Scientist: The target is a Roadblock/LAMTOR2 domain-containing protein from Anaeromyxobacter, possibly just one domain of it, and the binder is a 118-residue nanobody.

Target sequence: MGFREHLQEICRRCDGAVACTLMGMDGIEVDSHVEAEADVDLKSLLIEYSGLFRSAREASETHAAGGLAELSLSTDRILTVARVVNPEYFMVMALAPDGNFGKARYLLRVTAPRLRSEL

Starting nanobody: QVQLVETGGGLVQAGGSLRLSCATSGFTFKYYPMGWYRQAPGKERELVASITDRGSTEYADSVKGRFTISRDNAKNTISLEMNSLKPDDTAVYYCNIETGLFGSFHNWGQGTQVTVSS

This is the structural model for those sequences.
Amino acid sequence: MGFREHLQEICRRCDGAVACTLMGMDGIEVDSHVEAEADVDLKSLLIEYSGLFRSAREASETHAAGGLAELSLSTDRILTVARVVNPEYFMVMALAPDGNFGKARYLLRVTAPRLRSEL
Amino acid sequence: QVQLVETGGGLVQAGGSLRLSCATSGFTFKYYPMGWYRQAPGKERELVASITDRGSTEYADSVKGRFTISRDNAKNTISLEMNSLKPDDTAVYYCNIETGLFGSFHNWGQGTQVTVSS
């Protein structure tokens, strides 16, 4: 199963999924799947969130909290959950505000080791 | 940083064949889905063929059965074998990372001209 198929499966299994993407920490997208239209500019938003994600990683290491595993951001119009796959790559899933956030977090957690073995 | 260099275009008669090649650098090629795109005069750039990191391919309806995309992860290249060429295939051909939610479309190469005479 390739990267695209993993992202498609995550979205298919999660109510309220909008999109799921595999990204480099440098902001270059490896692959993605779009499940639904979003009311927000996801490209611009996820670029900005990549910076916050890097800052969170750095803070965790600086203060000996260990490696970052997950960051979530909730706004009125979109839920975002990001999960580190390895030091170079992470997944991001965007959901409608009423989406199944708990299942999204679970699906990213169980999929990350599968993608890690392929990166 | 991402660099893409297309080669192999030229003038060919209808029914003929060409093989395009794309040399890439600036990213870990084997992880990325890739596509061939084309732009005819006065038209928008369109996806012609794509290939995933695992080698699954998709083609535009207008080229199915005539074109074949392939990748060589050892050489960081993709190729497009074009057979049974038609005048409507005349365009500048480009390769790039196949965009999903984000893309590197701002980092296009110069492309390679394919001209199919009737």

Numbering runs sequentially along each chain, with no antibody scheme. Where is the site?

Colleague: It covers the target's N-terminus, the strands and loop from Ala19 to Val34, a helix carrying Leu42 to Ile47, Tyr89, and the C-terminal Glu118 and Leu119. The structures and changes in binding we discuss are all predictions, not measurements.

Scientist: What does F102L in the nanobody's CDR3 do?

Colleague: The mutant ranks far higher and becomes the parent sequence. Leucine keeps phenylalanine's packing on the target's Met23, Glu29, Lys43, Leu46 and Ile47 and its backbone hydrogen bond to Glu29, losing only Leu42. The binder's Phe105 also reaches the target's Gly27. A smaller hydrophobic side chain may sit more comfortably here, though the contacts hardly explain so large a gain.

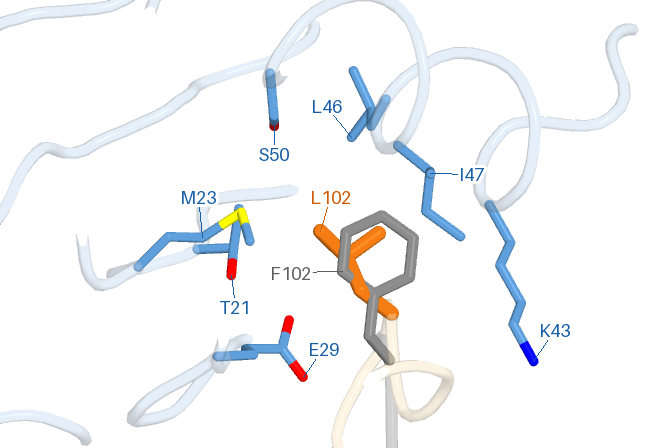
F102L near the target's Met23, Glu29, Leu46 and Ile47, with the old side chain gray, the new one orange and target residues blue. Throughout, dashed lines are the polar contacts of just the one model drawn; the text follows the consensus of the predictions, so the two can differ.

Scientist: And R54V, in CDR2?

Colleague: The modelled interaction gets much weaker. Arginine packs on the target's Gly2 and forms a salt bridge with Glu118. Valine cannot supply that charge, which may matter in this parent sequence, but the mutant's placement is too uncertain to tell.

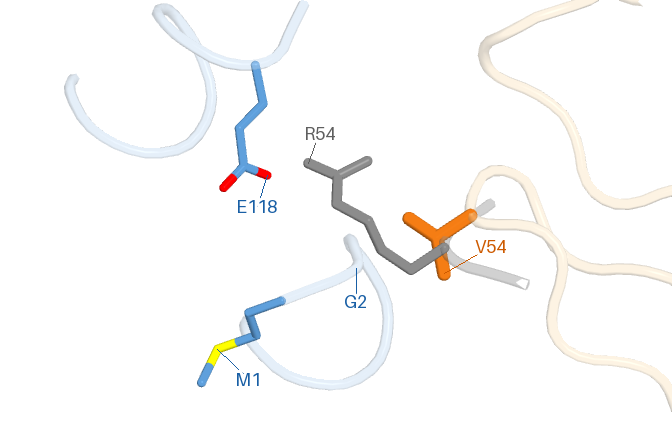
R54V beside the target's Met1, Gly2 and Glu118.

Scientist: Suppose we combine R54Q with G100K in CDR3?

Colleague: That ranks far lower, with no reliable binding position. Glutamine gives up the salt bridge to the target's Glu118, while lysine adds a long, charged side chain where glycine only grazes the target's Glu29 and Ser32. Either replacement could be responsible.

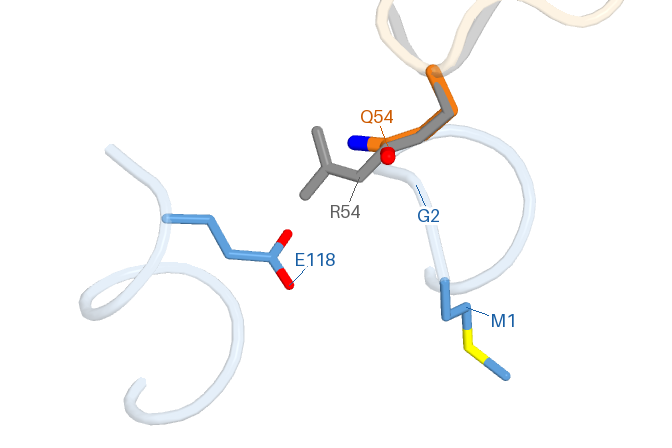
R54Q laid onto the parent's pose, near the target's Met1, Gly2 and Glu118.

Scientist: What about P33A in CDR1 together with G100L?

Colleague: The modelled interaction gets stronger, and both replacements join the parent sequence. Proline packs on the target's Asp31, whereas alanine, which has the backbone NH that proline lacks, makes a backbone-to-backbone hydrogen bond with Val30. Leu100 packs on the target's Ser32 and bonds through its backbone to Glu29, both of which glycine merely brushes.

Nearby, the binder's Thr52 gains packing on Arg4 and its Thr99 on Glu29, and Asp53 bonds to the backbone of the target's Phe3. In exchange, Leu101 loses a hydrogen bond to the target's Ser32, and Leu102 leaves Lys43 and Ile47. We cannot divide the credit between the two replacements.

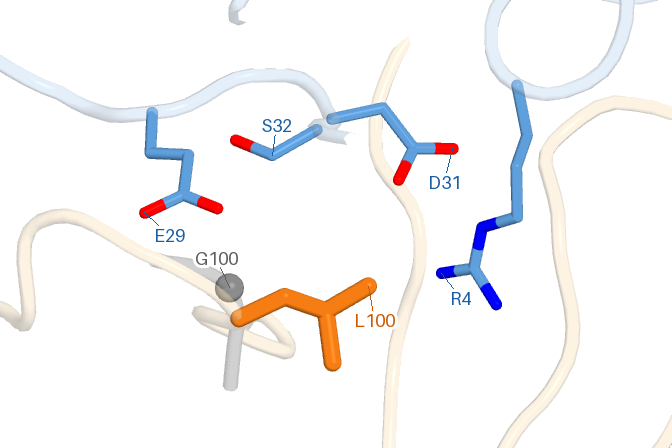
G100L among the target's Arg4, Glu29, Asp31 and Ser32.

Scientist: How does L101G, further along CDR3, compare?

Colleague: It ranks far lower. Leu101 lies against the target's Ala19, Thr21, Ser32, Leu42 and Leu46, with a backbone hydrogen bond to Glu29. Glycine only skims Glu29 and Lys43, and the neighbouring Leu102 loses the target's Met23. Removing the side chain probably leaves a largely hydrophobic patch unfilled and loosens the loop.

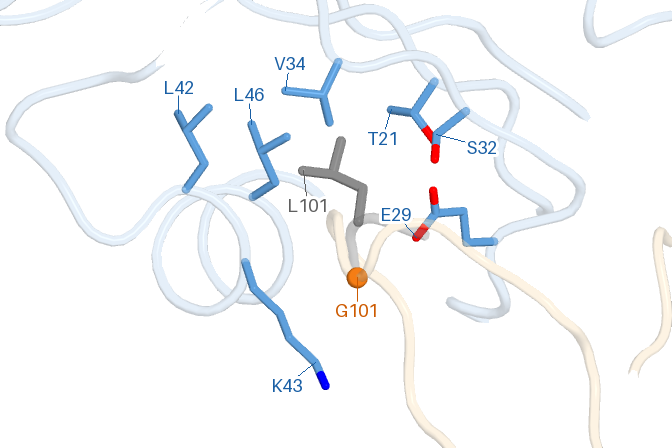
L101G near the target's Thr21, Ser32, Leu42 and Leu46.

Scientist: What happens with E98Q, also in CDR3?

Colleague: The modelled interaction weakens sharply. Glutamate forms a salt bridge with the target's Arg4, while glutamine makes no lasting contact. The binder also loses Thr52's packing on Arg4, Asp53's bond to Phe3 and Leu101's contact with Ala19. Since the two side chains are similar in size, the negative charge seems to be what counts.

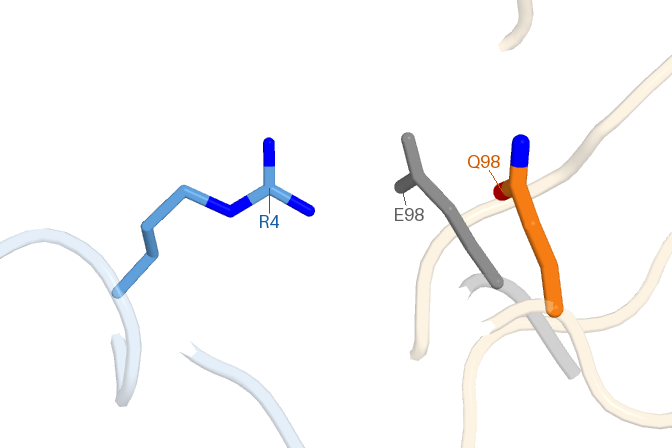
E98Q opposite the target's Arg4.

Scientist: And L102Y?

Colleague: This mutant falls far below the parent sequence in rank. Leucine packs on the target's Met23, Glu29 and Leu46, whereas tyrosine touches Glu29, Lys43 and Ile47. The binder's residues 100 to 102 all lose their backbone bonds to Glu29, with 100 and 101 bonding to the target's Ser32 instead. The bulky, hydroxyl-bearing ring appears to displace the loop.

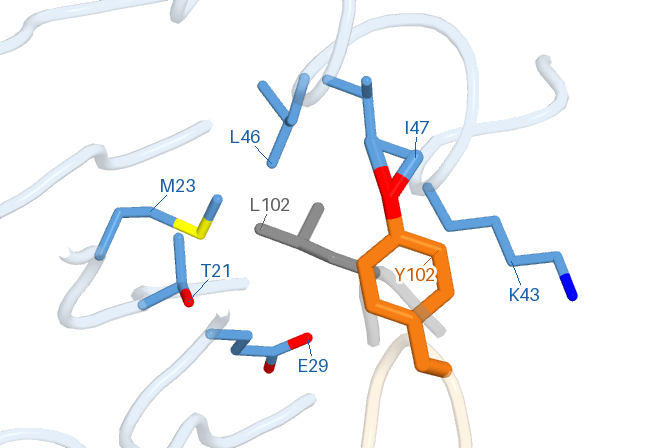
L102Y near the target's Met23, Glu29, Lys43, Leu46 and Ile47.

Scientist: In CDR1, what does Y32E do?

Colleague: It makes the modelled interaction far weaker. The binder's Tyr32 rests on the target's Ile28, Glu29 and Val30 and hydrogen-bonds to Tyr89. Glutamate removes the ring and could bring negative charge close to the target's Glu29 and Asp31. That is only an inference, as the mutant has no dependable pose.

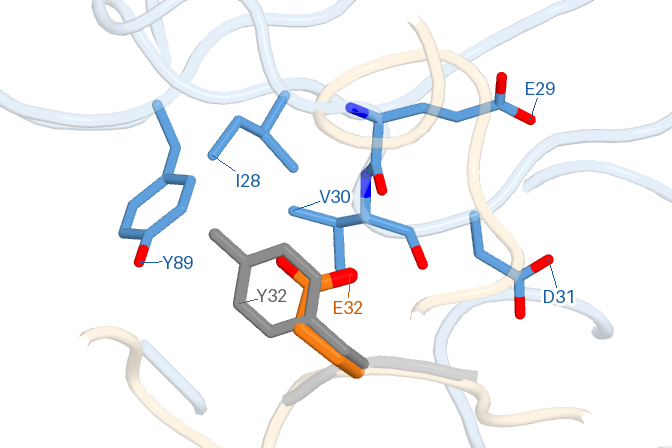
Y32E laid onto the parent's pose, near the target's Ile28, Glu29, Val30 and Tyr89.

Scientist: And Y32D paired with D53S in CDR2?

Colleague: The pair ranks far lower, and its position on the target is unresolved. Aspartate cannot reproduce tyrosine's broad packing surface. Serine removes a negative charge near the target's Asp31, but it replaces a residue that packs on Phe3 and bonds to its backbone. Any relief from repulsion seems outweighed, although the two effects cannot be separated.

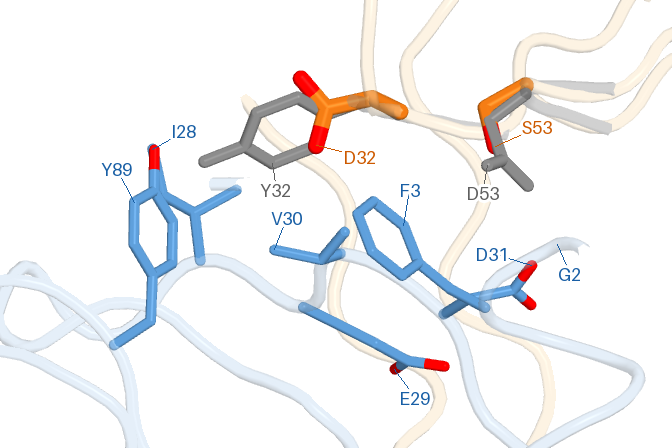
Y32D and D53S laid onto the parent's pose, near the target's Phe3, Ile28, Asp31 and Tyr89.

Scientist: What comes of L102K with G103D in CDR3?

Colleague: The modelled interaction gets weaker. Lysine packs only on the target's Lys43, abandoning leucine's contacts with Met23, Glu29 and Leu46. Gly103 lightly touches Glu29 and Lys43, but aspartate finds no stable partner. The binder's Leu101 gains Lys43 while losing the target's Ala19, Ser32 and Leu42. Together, the charges seem to draw the loop off its hydrophobic seat.

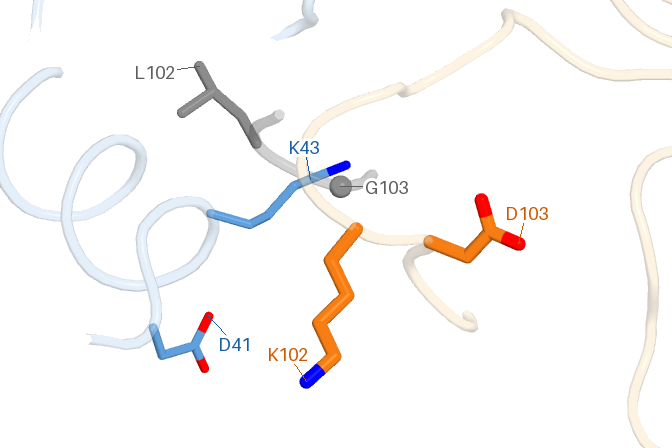
L102K and G103D near the target's Asp41 and Lys43, with the old binder laid onto the new pose.

Scientist: How does Y32Q fare?

Colleague: It ranks lower. Glutamine makes only glancing contact with the target's Ile28, Glu29 and Val30, and the bond to Tyr89 disappears. The binder's Gly103 gains a backbone bond to Glu29, but Leu101 slips off Ala19 and Leu46. A neutral polar side chain appears less disruptive than glutamate, yet still a poor substitute for the ring.

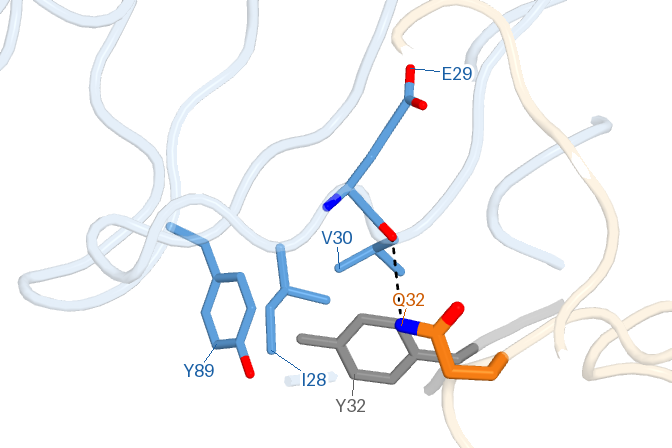
Y32Q beside the target's Ile28, Glu29, Val30 and Tyr89.

Scientist: What about L101Y?

Colleague: The result is a much weaker modelled interaction. Tyrosine packs on the target's Ser32, Val34 and Lys43 and makes backbone bonds to Glu29 and Lys43, but gives up leucine's hold on Ala19, Thr21, Leu42 and Leu46. Despite some new packing elsewhere, the binder's Thr52 and Asp53 lose the target's Arg4 and Phe3. The ring probably fits leucine's space badly and shifts the nanobody.

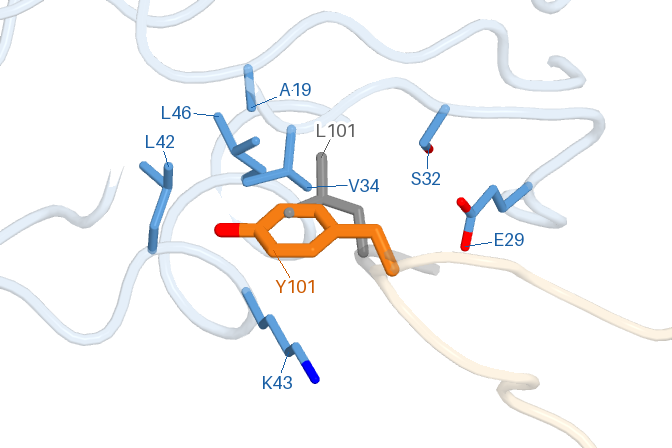
L101Y near the target's Ala19, Ser32, Val34, Lys43 and Leu46.

Scientist: And Y32L together with L102V?

Colleague: That mutant ranks far lower. Leu32 retains the target's Ile28 and Val30 but loses Glu29 and the bond to Tyr89. Val102 keeps Met23, Leu46 and the backbone bond to Glu29, trading its packing on Glu29 for Ile47, while the binder's Leu101 loses Ala19. Staying hydrophobic is apparently not enough, though we cannot say which replacement costs more.

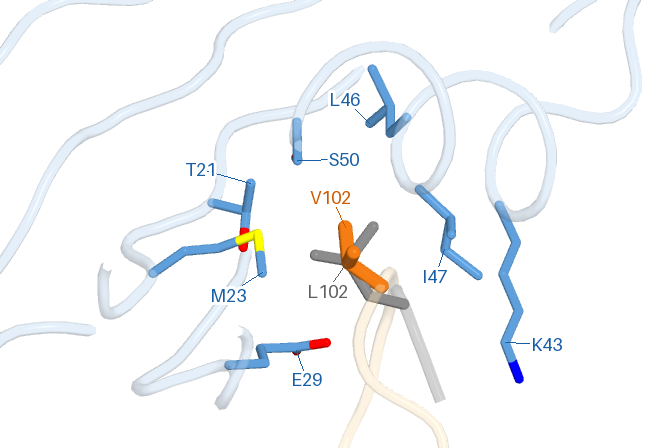
L102V near the target's Met23, Glu29, Leu46 and Ile47.

Scientist: Suppose we make D53F and T99Y?

Colleague: The modelled interaction becomes far weaker, and no convincing pose emerges. Phenylalanine cannot make aspartate's hydrogen bond to the backbone of the target's Phe3, and tyrosine is much larger than the threonine resting on the target's Glu29. Lost bonding or crowding at either position could account for it.

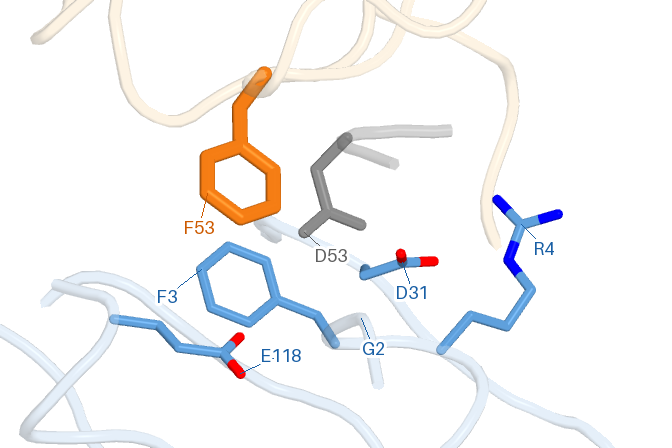
D53F near the target's Gly2, Phe3, Arg4 and Asp31.

Scientist: What does R54F do?

Colleague: It ranks much lower, with the nanobody's placement uncertain. Arginine's flexible chain packs on the target's Gly2 and pairs with Glu118. Phenylalanine removes that pairing and puts a rigid ring near the target's N-terminus, but there are no trustworthy contacts to show which matters.

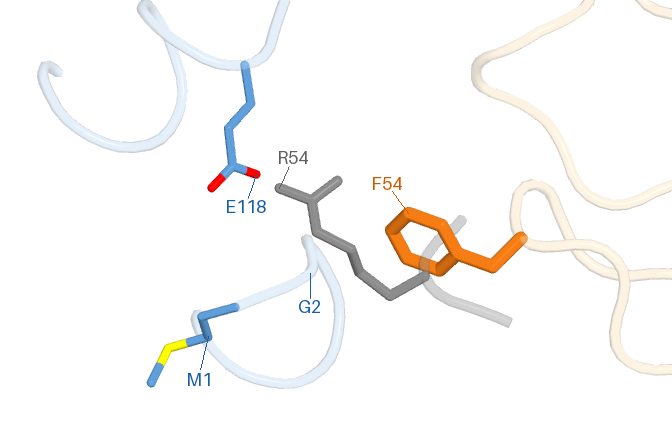
R54F beside the target's Met1, Gly2 and Glu118.

Scientist: And Y32W?

Colleague: Here the modelled interaction is far weaker, and the binding position is unclear. Tryptophan is aromatic, but it is larger than tyrosine and lacks its hydroxyl. It may be unable to lie along the target's Ile28 to Val30 while also bonding to Tyr89.

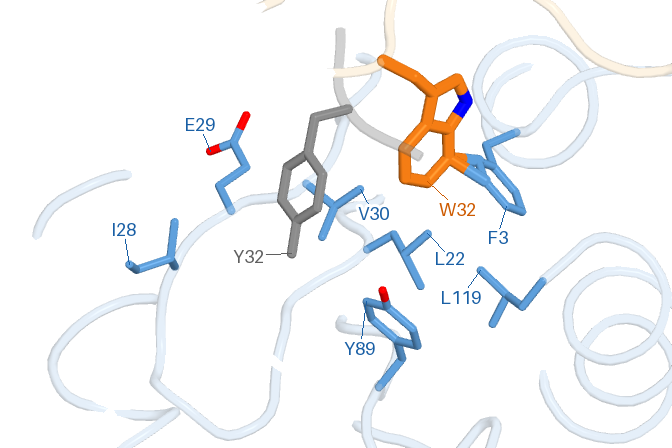
Y32W laid onto the parent's pose, near the target's Phe3, Ile28, Val30 and Tyr89.

Scientist: What about R54V on the present parent sequence?

Colleague: It ranks higher and is carried forward. Valine keeps the packing on the target's Gly2 without the salt bridge to Glu118, so that bridge is dispensable here. The same replacement ranks far lower without P33A and G100L, which suggests that their added contacts steady the binder enough to accommodate it. Phenylalanine ranks far lower even with them, so compactness may matter. The contacts do not explain why valine outranks arginine.

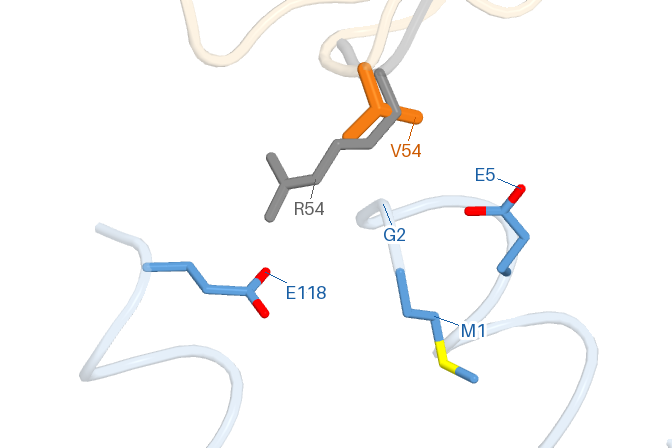
R54V near the target's Met1, Gly2, Glu5 and Glu118.

Scientist: Which design is best overall?

Colleague: The one carrying P33A, R54V, G100L and F102L. It ranks far higher than the starting nanobody, and its interface is predicted with confidence.

Its sequence is: QVQLVETGGGLVQAGGSLRLSCATSGFTFKYYAMGWYRQAPGKERELVASITDVGSTEYADSVKGRFTISRDNAKNTISLEMNSLKPDDTAVYYCNIETLLLGSFHNWGQGTQVTVSS

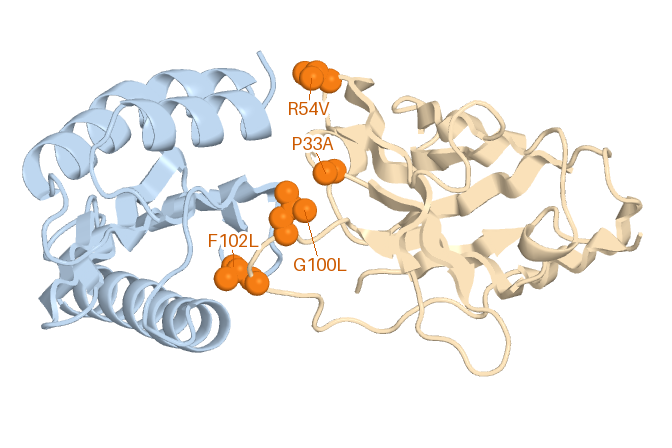
The whole final complex, with the target pale blue, the binder pale orange and side chains that differ from the start as orange spheres.

Scientist: So what does this target want from a binder?

Colleague: The predictions favor a CDR3 with an acidic Glu98 facing the target's Arg4, followed by leucines at 100 to 102 whose backbones bond to the target's Glu29. Leu101 covers the patch around the target's Ala19, Thr21, Leu42 and Leu46, and Leu102 covers Met23.

In CDR1, they favor Tyr32, over every alternative tried, against the target's Ile28 to Val30. The binder's Tyr31 packs on Phe3, Tyr89 and Leu119, although its importance is untested. In CDR2, the best design keeps Asp53 bonded to the target's Phe3 backbone, and a compact valine at 54 is favored only with Ala33 and Leu100, which are tested solely as a pair.

The predictions argue against neutralizing the binder's Glu98, removing the side chain at 101, placing aromatic rings at 54, 101 or 102, or charging 102 and 103 together.